Interviewer: What chemical problem does this site pose?

Designer: The target, a class I SAM-dependent methyltransferase from Listeria, presents helices and loops where charged side chains mingle with prolines, aromatic rings and exposed backbone. A binder has to cover nonpolar surface while satisfying the polar groups it buries. Every structure and binding outcome here is computed, not measured.

Interviewer: The target sequence is: MKHHHNHHGEAGFKRKVDYLDRPERSEVLSPEDFLQAMPIGKTASILDLGAGTGFLTIPAAKFVDNTVFALDLDAKMLELIESKAKEAGLANVETLEASMDDIPLEANSVDVVLASLVLHEADSLADVLREVSRVVKTGGYFASLEFDTKGTDLKGPPMEIQISAEKLKEELAGFGFEVVKNWQLDEGMYVSIAVKK

The starting minibinder, 79 residues long, is: SAAVVRSLYKFIKRLMFADGPEEVDEILEEAKAYMRENGVPFEAVLSVHRTMEGTEMFQFVYPKAADQEEFGRTIARLQ

Backbone model:
């Protein structure tokens, strides 16, 4: 193994954490405002897709009493989330090391799925939405935050991989979701709230 | 294609958070192999910049003028 010790990756990991937790994320849409866009009760179970540093996971775990699942491919991110949950005295966070297109949960097992700034990185949006549709209960919610800059903003991912609000609505309809709220934010971002029918 | 742009975008993000020249070289070799295997035009350019902290920053220049300009602006925003 050419790189067999982890101390070489610590500075890079820290820069990634600092990038993912940059103040601009909360300034555009706070975790509280995102969660409050849905009628979520204390008994709701929540899945955070591409949980990263736990930017949504930790607030969600304070928002509900039931389980919050944090899904990410990066085991170091999941370790960070577990540490944050312990420090905050939260007992309802469960980490899942998996891809968004192969969610290790049963069908109809969660009330809410969150996807903040992760769908544009999916190899197949359809495969991710199929898995989201499978795990979300009927009447449950899928809340997304994504870029749709319309080519007038230099921020965000390349336009070629951005997912327009119109495209996301069309794709969601193919998987049994109806978009019930959709609004634009600063920096060319939008929120989509969809209900599983 | 969106799949190629997505893969190159992911390579650039990995380079942003790489530790040291060995990891950078590994990511660059993987990116070059990807470009070769997927027929990405040779005009795509990888460049290396060092920061004051010793972290190397990278920029892809995509082969078409419009693509190159958009891709370069996207990379600059990530730095």
């Amino acid at each position: 193994m050419k790189h067999h010790h982890n101390h070489h990756g610590e500075a890079g990991f820290k820069r990634k954490v600092d990038y993912l937790d940059r103040p601009e994320r909360s300034e555009v849409l706070s975790p509280e405002d995102f969660l409050q866009a849905m009628p979520i009760g204390k008994t709701a179970s929540i899945l955070d897709l591409g949980a990263g540093t736990g930017f949504l996971t930790i607030p969600a775990a304070k928002f509900v009493d039931n389980t919050v699942f944090a899904l990410d491919l990066d085991a170091k991110m999941l370790e960070l989330i577990e540490s944050k949950a312990k420090e905050a005295g939260l007992a309802n966070v469960e980490t899942l090391e998996a891809s968004m297109d192969d969610i290790p949960l049963e069908a109809n097992s969660v009330d809410v799925v969150l996807a903040s700034l992760v769908l544009h990185e999916a190899d197949s949006l359809a495969d991710v939405l199929r898995e989201v549709s499978r795990v979300v209960k009927t009447g449950g919610y899928f809340a997304s935050l994504e870029f749709d800059t319309k080519g007038t903003d230099l921020k965000g991912p390349p336009m070629e991989i951005q997912i327009s609000a119109e495209k996301l609505k069309e794709e969601l309809a193919g998987f049994g979701f109806e978009v019930v709220k959709n609004w634009q934010l600063d920096e060319g971002m939008y929120v989509s709230i969809a209900v599983k029918k | 294609s969106a799949a190629v742009v997505r893969s190159l975008y992911k390579f650039i993000k990995r380079l942003m958070f790489a530790d040291g020249p060995e990891e950078v070289d590994e990511i660059l070799e993987e990116a070059k192999a990807y470009m070769r295997e997927n027929g990405v035009p040779f005009e795509a350019v990888l460049s290396v910049h060092r920061t004051m902290e010793g972290t190397e920053m990278f920029q892809f220049v995509y082969p078409k003028a419009a693509d190159q300009e958009e891709f370069g602006r996207t990379i600059a925003r990530l730095q």

Call the best design so far the parent. Does Arg6→Trp with Ala18→Tyr enhance affinity over it?

Designer: No, predicted affinity is diminished. In the parent, Arg6 in helix 1 hydrogen-bonds to the backbone of target His120 and Ala122, while the loop backbone at binder Ala18 bonds to target Arg15. The variant cannot be placed reliably, and neither replacement can be blamed alone.

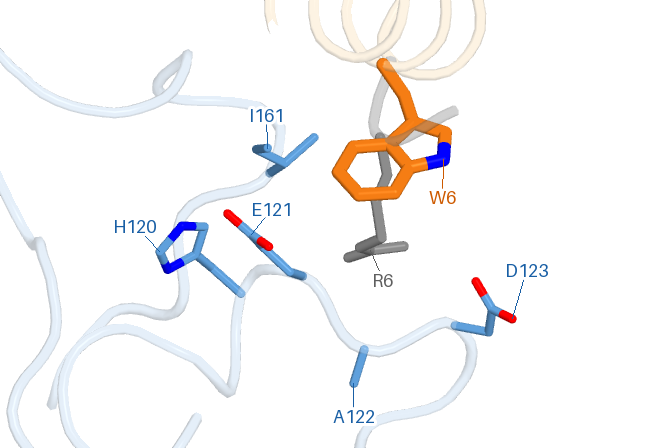
Arg6→Trp near target His120, Glu121 and Ala122, with the old side chain gray, the new one orange and target residues blue. Only one of the repeated predictions is pictured each time, with dashes for its possible hydrogen bonds; the text counts only contacts that most of the models share.

Interviewer: Evaluate Glu26→Arg: better binder, worse, or equivalent?

Designer: Equivalent, as modelled. The binder shifts, but neither side chain at this helix 2 position keeps hold of the target. The parent stays.

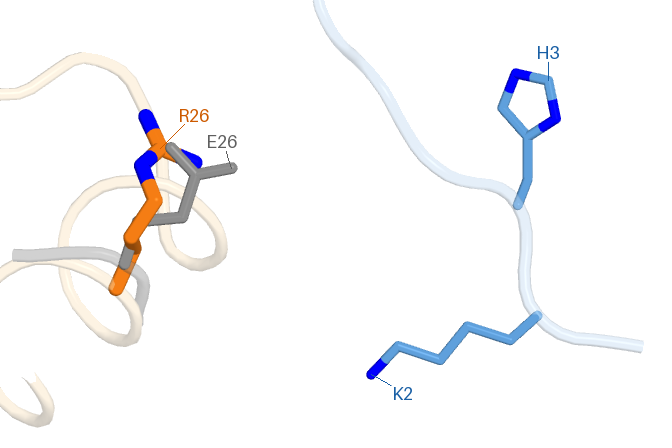
Glu26→Arg, with target Lys2 and His3.

Interviewer: True or false: Arg6→Thr with Tyr9→Arg would outperform the parent.

Designer: False, it is predicted to underperform. The parent's Tyr9, also in helix 1, lies against target Pro157, Pro158 and Ile161. Putting charge on that nonpolar patch may hurt, as may shortening binder residue 6, but no dependable binding arrangement emerges.

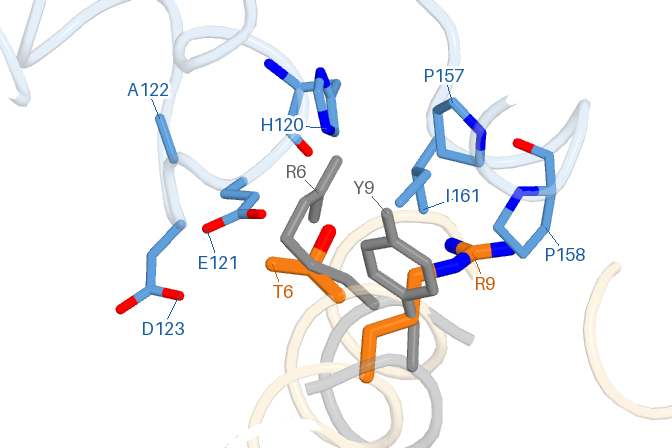
Arg6→Thr and Tyr9→Arg laid onto the parent's pose, with target Glu121, Pro157, Pro158 and Ile161.

Interviewer: Does Lys10→Asn with Arg77→His enhance affinity?

Designer: No, computed affinity falls. In the parent, Lys10 in helix 1 forms a salt bridge with target Asp123, and Arg77 in helix 5 bonds to the backbone of target Gly156. Lost reach and charge may matter at either position, though the variant's placement is uncertain.

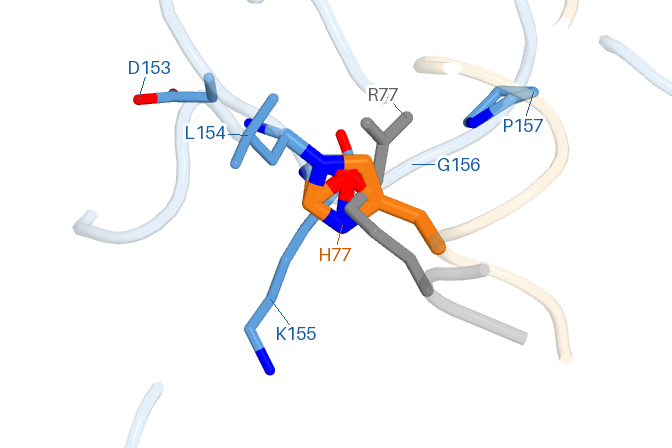
Arg77→His, with target Lys155 and Gly156.

Interviewer: Is Glu22→Thr better, worse, or equivalent?

Designer: Equivalent in prediction. Neither residue settles against the target from this spot in helix 2, so the starting design remains the parent.

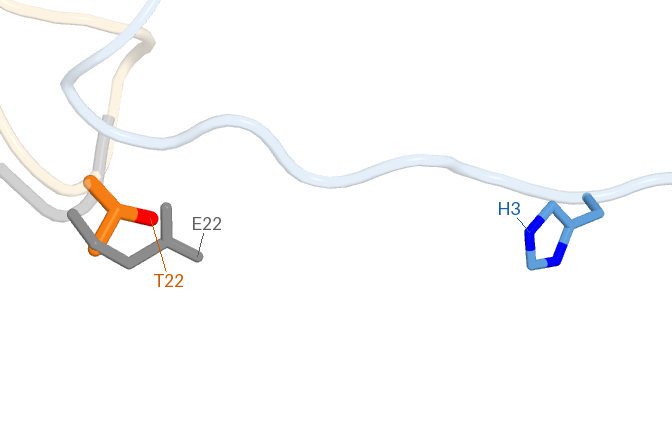
Glu22→Thr, with target His3.

Interviewer: True or false: Glu70→Ile would outperform the parent.

Designer: False, a tie is expected. In helix 5, glutamate grazes target Pro158 and Met159, whereas isoleucine rests against target Glu160. That contact brings no evident gain, and the replacement is dropped.

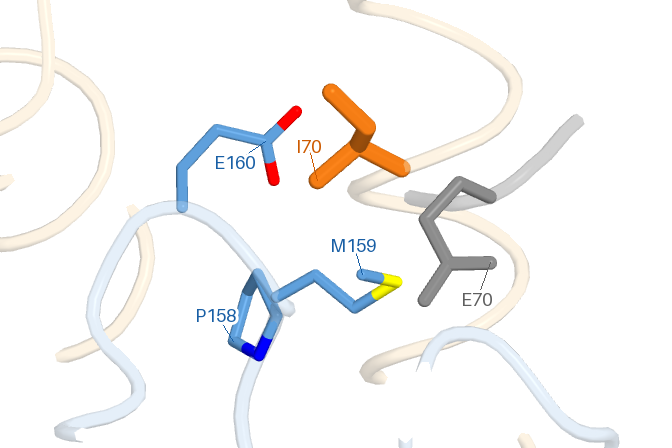
Glu70→Ile, with target Pro158, Met159 and Glu160.

Interviewer: Does Asp19→Asn with Ser47→Ala enhance affinity?

Designer: Yes, predicted affinity is enhanced, and this becomes the parent. Binder loop residue 19 trades a hydrogen bond to the backbone of target Gly9 for bonds to that of Gly12 and Phe13, perhaps because an amide can donate as well as accept. The binder shifts: in helix 3, its Ala47 brushes target Pro158 and Glu160, and its Thr51 now meets target Pro157 and Pro158. Either replacement could be responsible.

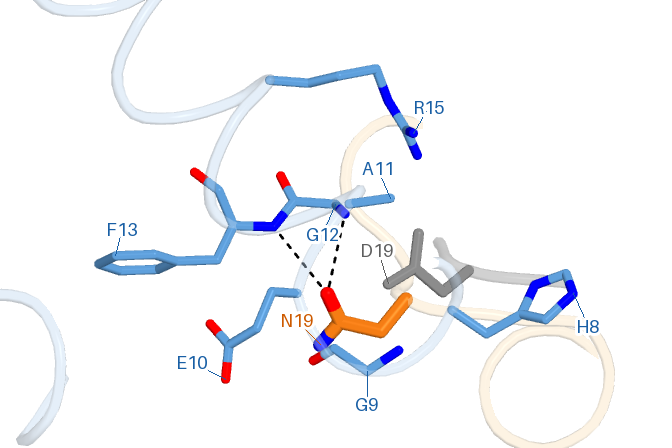
Asp19→Asn, with target Gly9, Glu10, Gly12 and Phe13.

Interviewer: Evaluate Phe17→Gln against this parent.

Designer: A worse binder, by prediction. At the end of helix 1, phenylalanine lies against target Arg15, Lys16 and Tyr19, while glutamine keeps only Lys16. A broad ring probably covers their nonpolar portions better than an amide does.

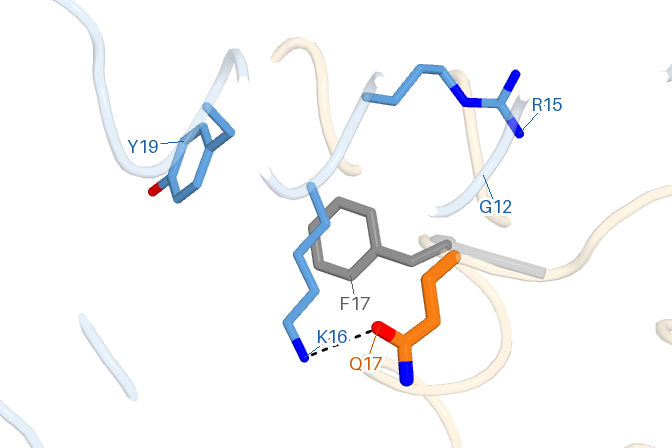
Phe17→Gln, with target Arg15, Lys16 and Tyr19.

Interviewer: True or false: Ala76→Glu would outperform the parent.

Designer: False, they are predicted to tie. This helix 5 position makes no lasting target contact either way, and alanine stays.

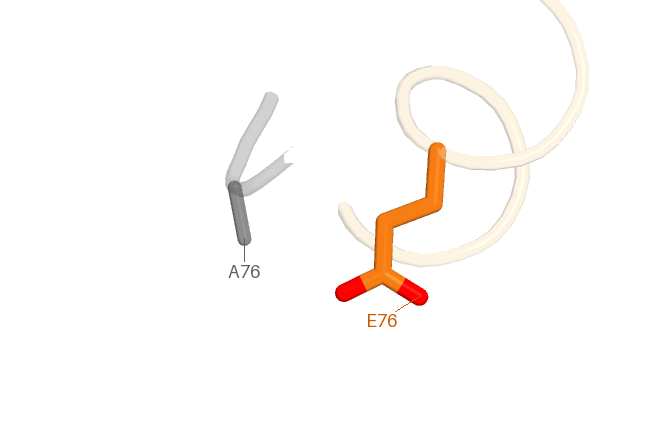
Ala76→Glu, with the old binder laid onto the new pose and no target residue close enough to draw.

Interviewer: Does Arg6→Asn enhance affinity?

Designer: No, modelled affinity is diminished. Asparagine still bonds to the backbone of target Ala122, but loses the bond to target His120 and the packing against Glu121 and Ile161. This lone replacement suggests that arginine's long reach and polar tip matter, consistent with the tryptophan and threonine designs.

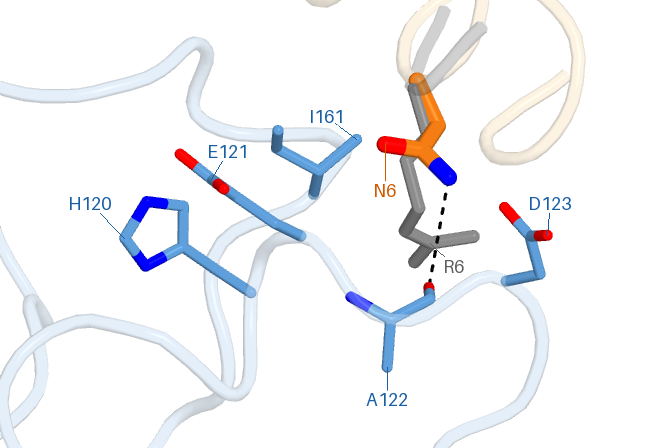
Arg6→Asn, with target His120, Glu121, Ala122 and Ile161.

Interviewer: Is Met16→Arg better, worse, or equivalent?

Designer: Equivalent, as computed, so methionine stays. This helix 1 residue bonds to target Arg15 through its own backbone, which either amino acid can supply.

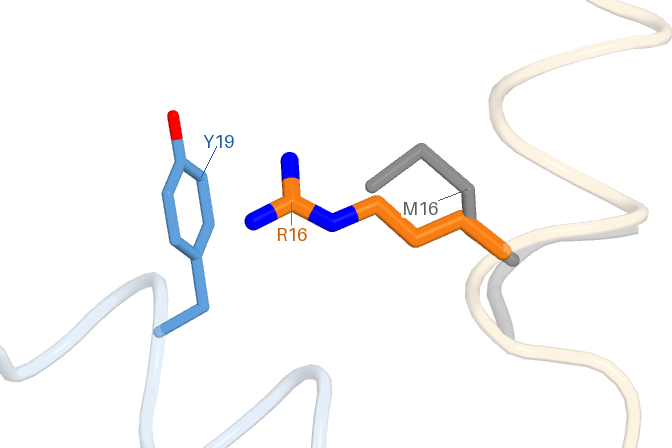
Met16→Arg, with target Tyr19.

Interviewer: True or false: Glu53→Arg would outperform the parent.

Designer: True, by a large predicted margin, and it becomes the parent. Neither residue at this helix 3 position holds the target, so its own contacts don't explain the gain. Instead, helix 4 engages: binder Glu56 forms a salt bridge with target Arg22, binder Met57 meets target Tyr19, and binder Phe60 meets target Asp18. Meanwhile, binder Phe17 and Thr51 let go of target Tyr19 and Pro157, respectively. The charge reversal may act indirectly, by changing how helix 4 sits.

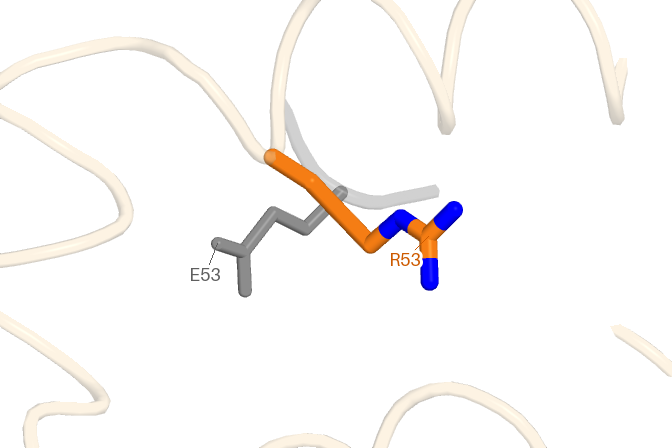
Glu53→Arg, with no target residue close enough to draw.

Interviewer: Does Lys10→Ile with Asn19→Tyr enhance affinity?

Designer: No, predicted affinity is greatly diminished. Isoleucine still touches target Glu121 but loses the bond to its backbone and the salt bridge to target Asp123. The tyrosine gives up hydrogen bonds to target Gly12 and Phe13, though it gains others with target Gly9 and Asp74. The new contacts apparently cannot compensate, and each replacement's share is unknown.

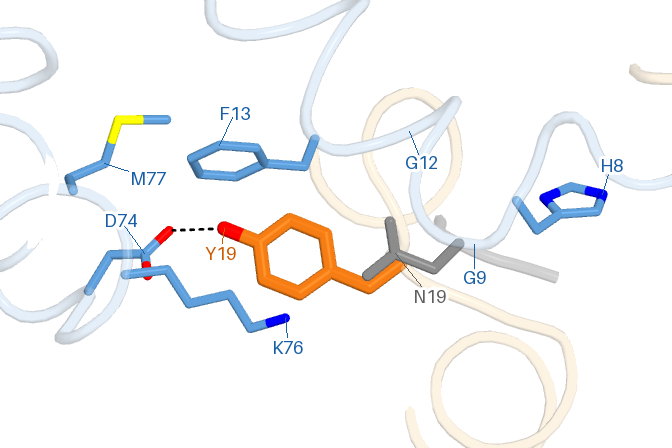
Asn19→Tyr, with target Gly9, Gly12, Phe13 and Asp74.

Interviewer: Evaluate Gly54→Pro with Phe60→Asp.

Designer: A worse binder, as modelled. Binder Phe60 covers target Asp18, Tyr19 and Arg22, whereas aspartate only skims the latter two and may be repelled by Asp18. In helix 3, proline exchanges glycine's faint touch on target Lys155 for packing against Leu154, but could strain the helix. Either change might account for the loss.

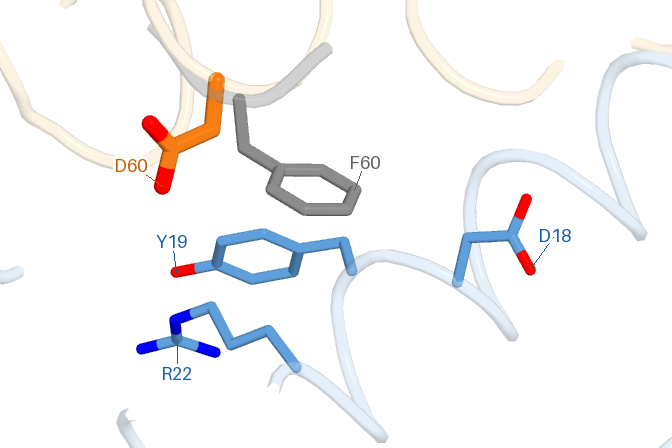
Phe60→Asp, with target Asp18, Tyr19 and Arg22.

Interviewer: True or false: Pro21→His would outperform the parent.

Designer: False, the prediction is a tie, so proline stays. Neither residue engages the target steadily from helix 2. Elsewhere, binder Glu56 comes near the like-charged target Glu24, without apparent cost.

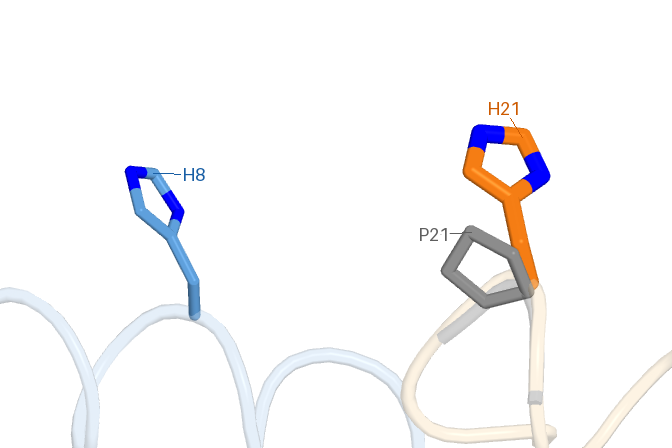
Pro21→His, with target His8.

Interviewer: Which design comes out best overall?

Designer: The one carrying Asp19→Asn, Ser47→Ala and Glu53→Arg. It is predicted to bind far better than the start, with a confidently modelled interface. Its sequence is: SAAVVRSLYKFIKRLMFANGPEEVDEILEEAKAYMRENGVPFEAVLAVHRTMRGTEMFQFVYPKAADQEEFGRTIARLQ

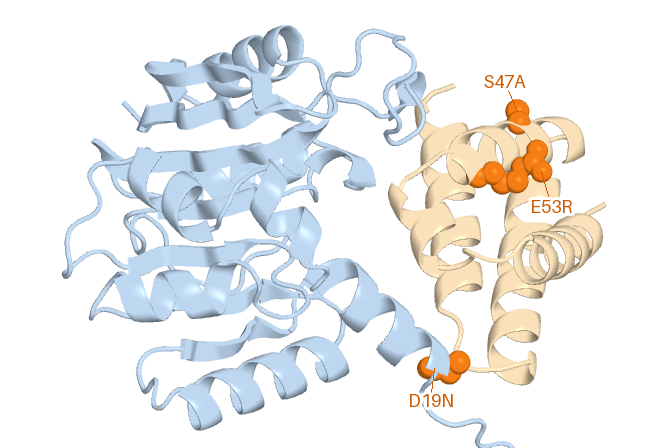
The final complex, with the target pale blue, the binder pale orange and side chains that differ from the start as orange spheres.

Interviewer: So what does this target want from a binder?

Designer: The predictions favor long, positive side chains at binder positions 6, 10 and 13, around target Glu121 and Asp123. Binder Val5 and Tyr9 cover the nonpolar patch at target Pro158 and Ile161, and an aromatic ring at binder position 17 suits the stems of target Arg15 and Lys16. Binder Asn19, favored together with Ala47, offers a small amide to exposed target backbone.

They also favor an engaged helix 4, with acidic Glu56 and nonpolar Met57 and Phe60 facing the target's Asp18, Tyr19 and Arg22, apparently helped indirectly by binder Arg53. They argue against shortening binder Arg6 or making Phe17 polar. Less certainly, because those replacements come in pairs, they discourage removing the binder's charge at Lys10 or its rings at Tyr9 and Phe60.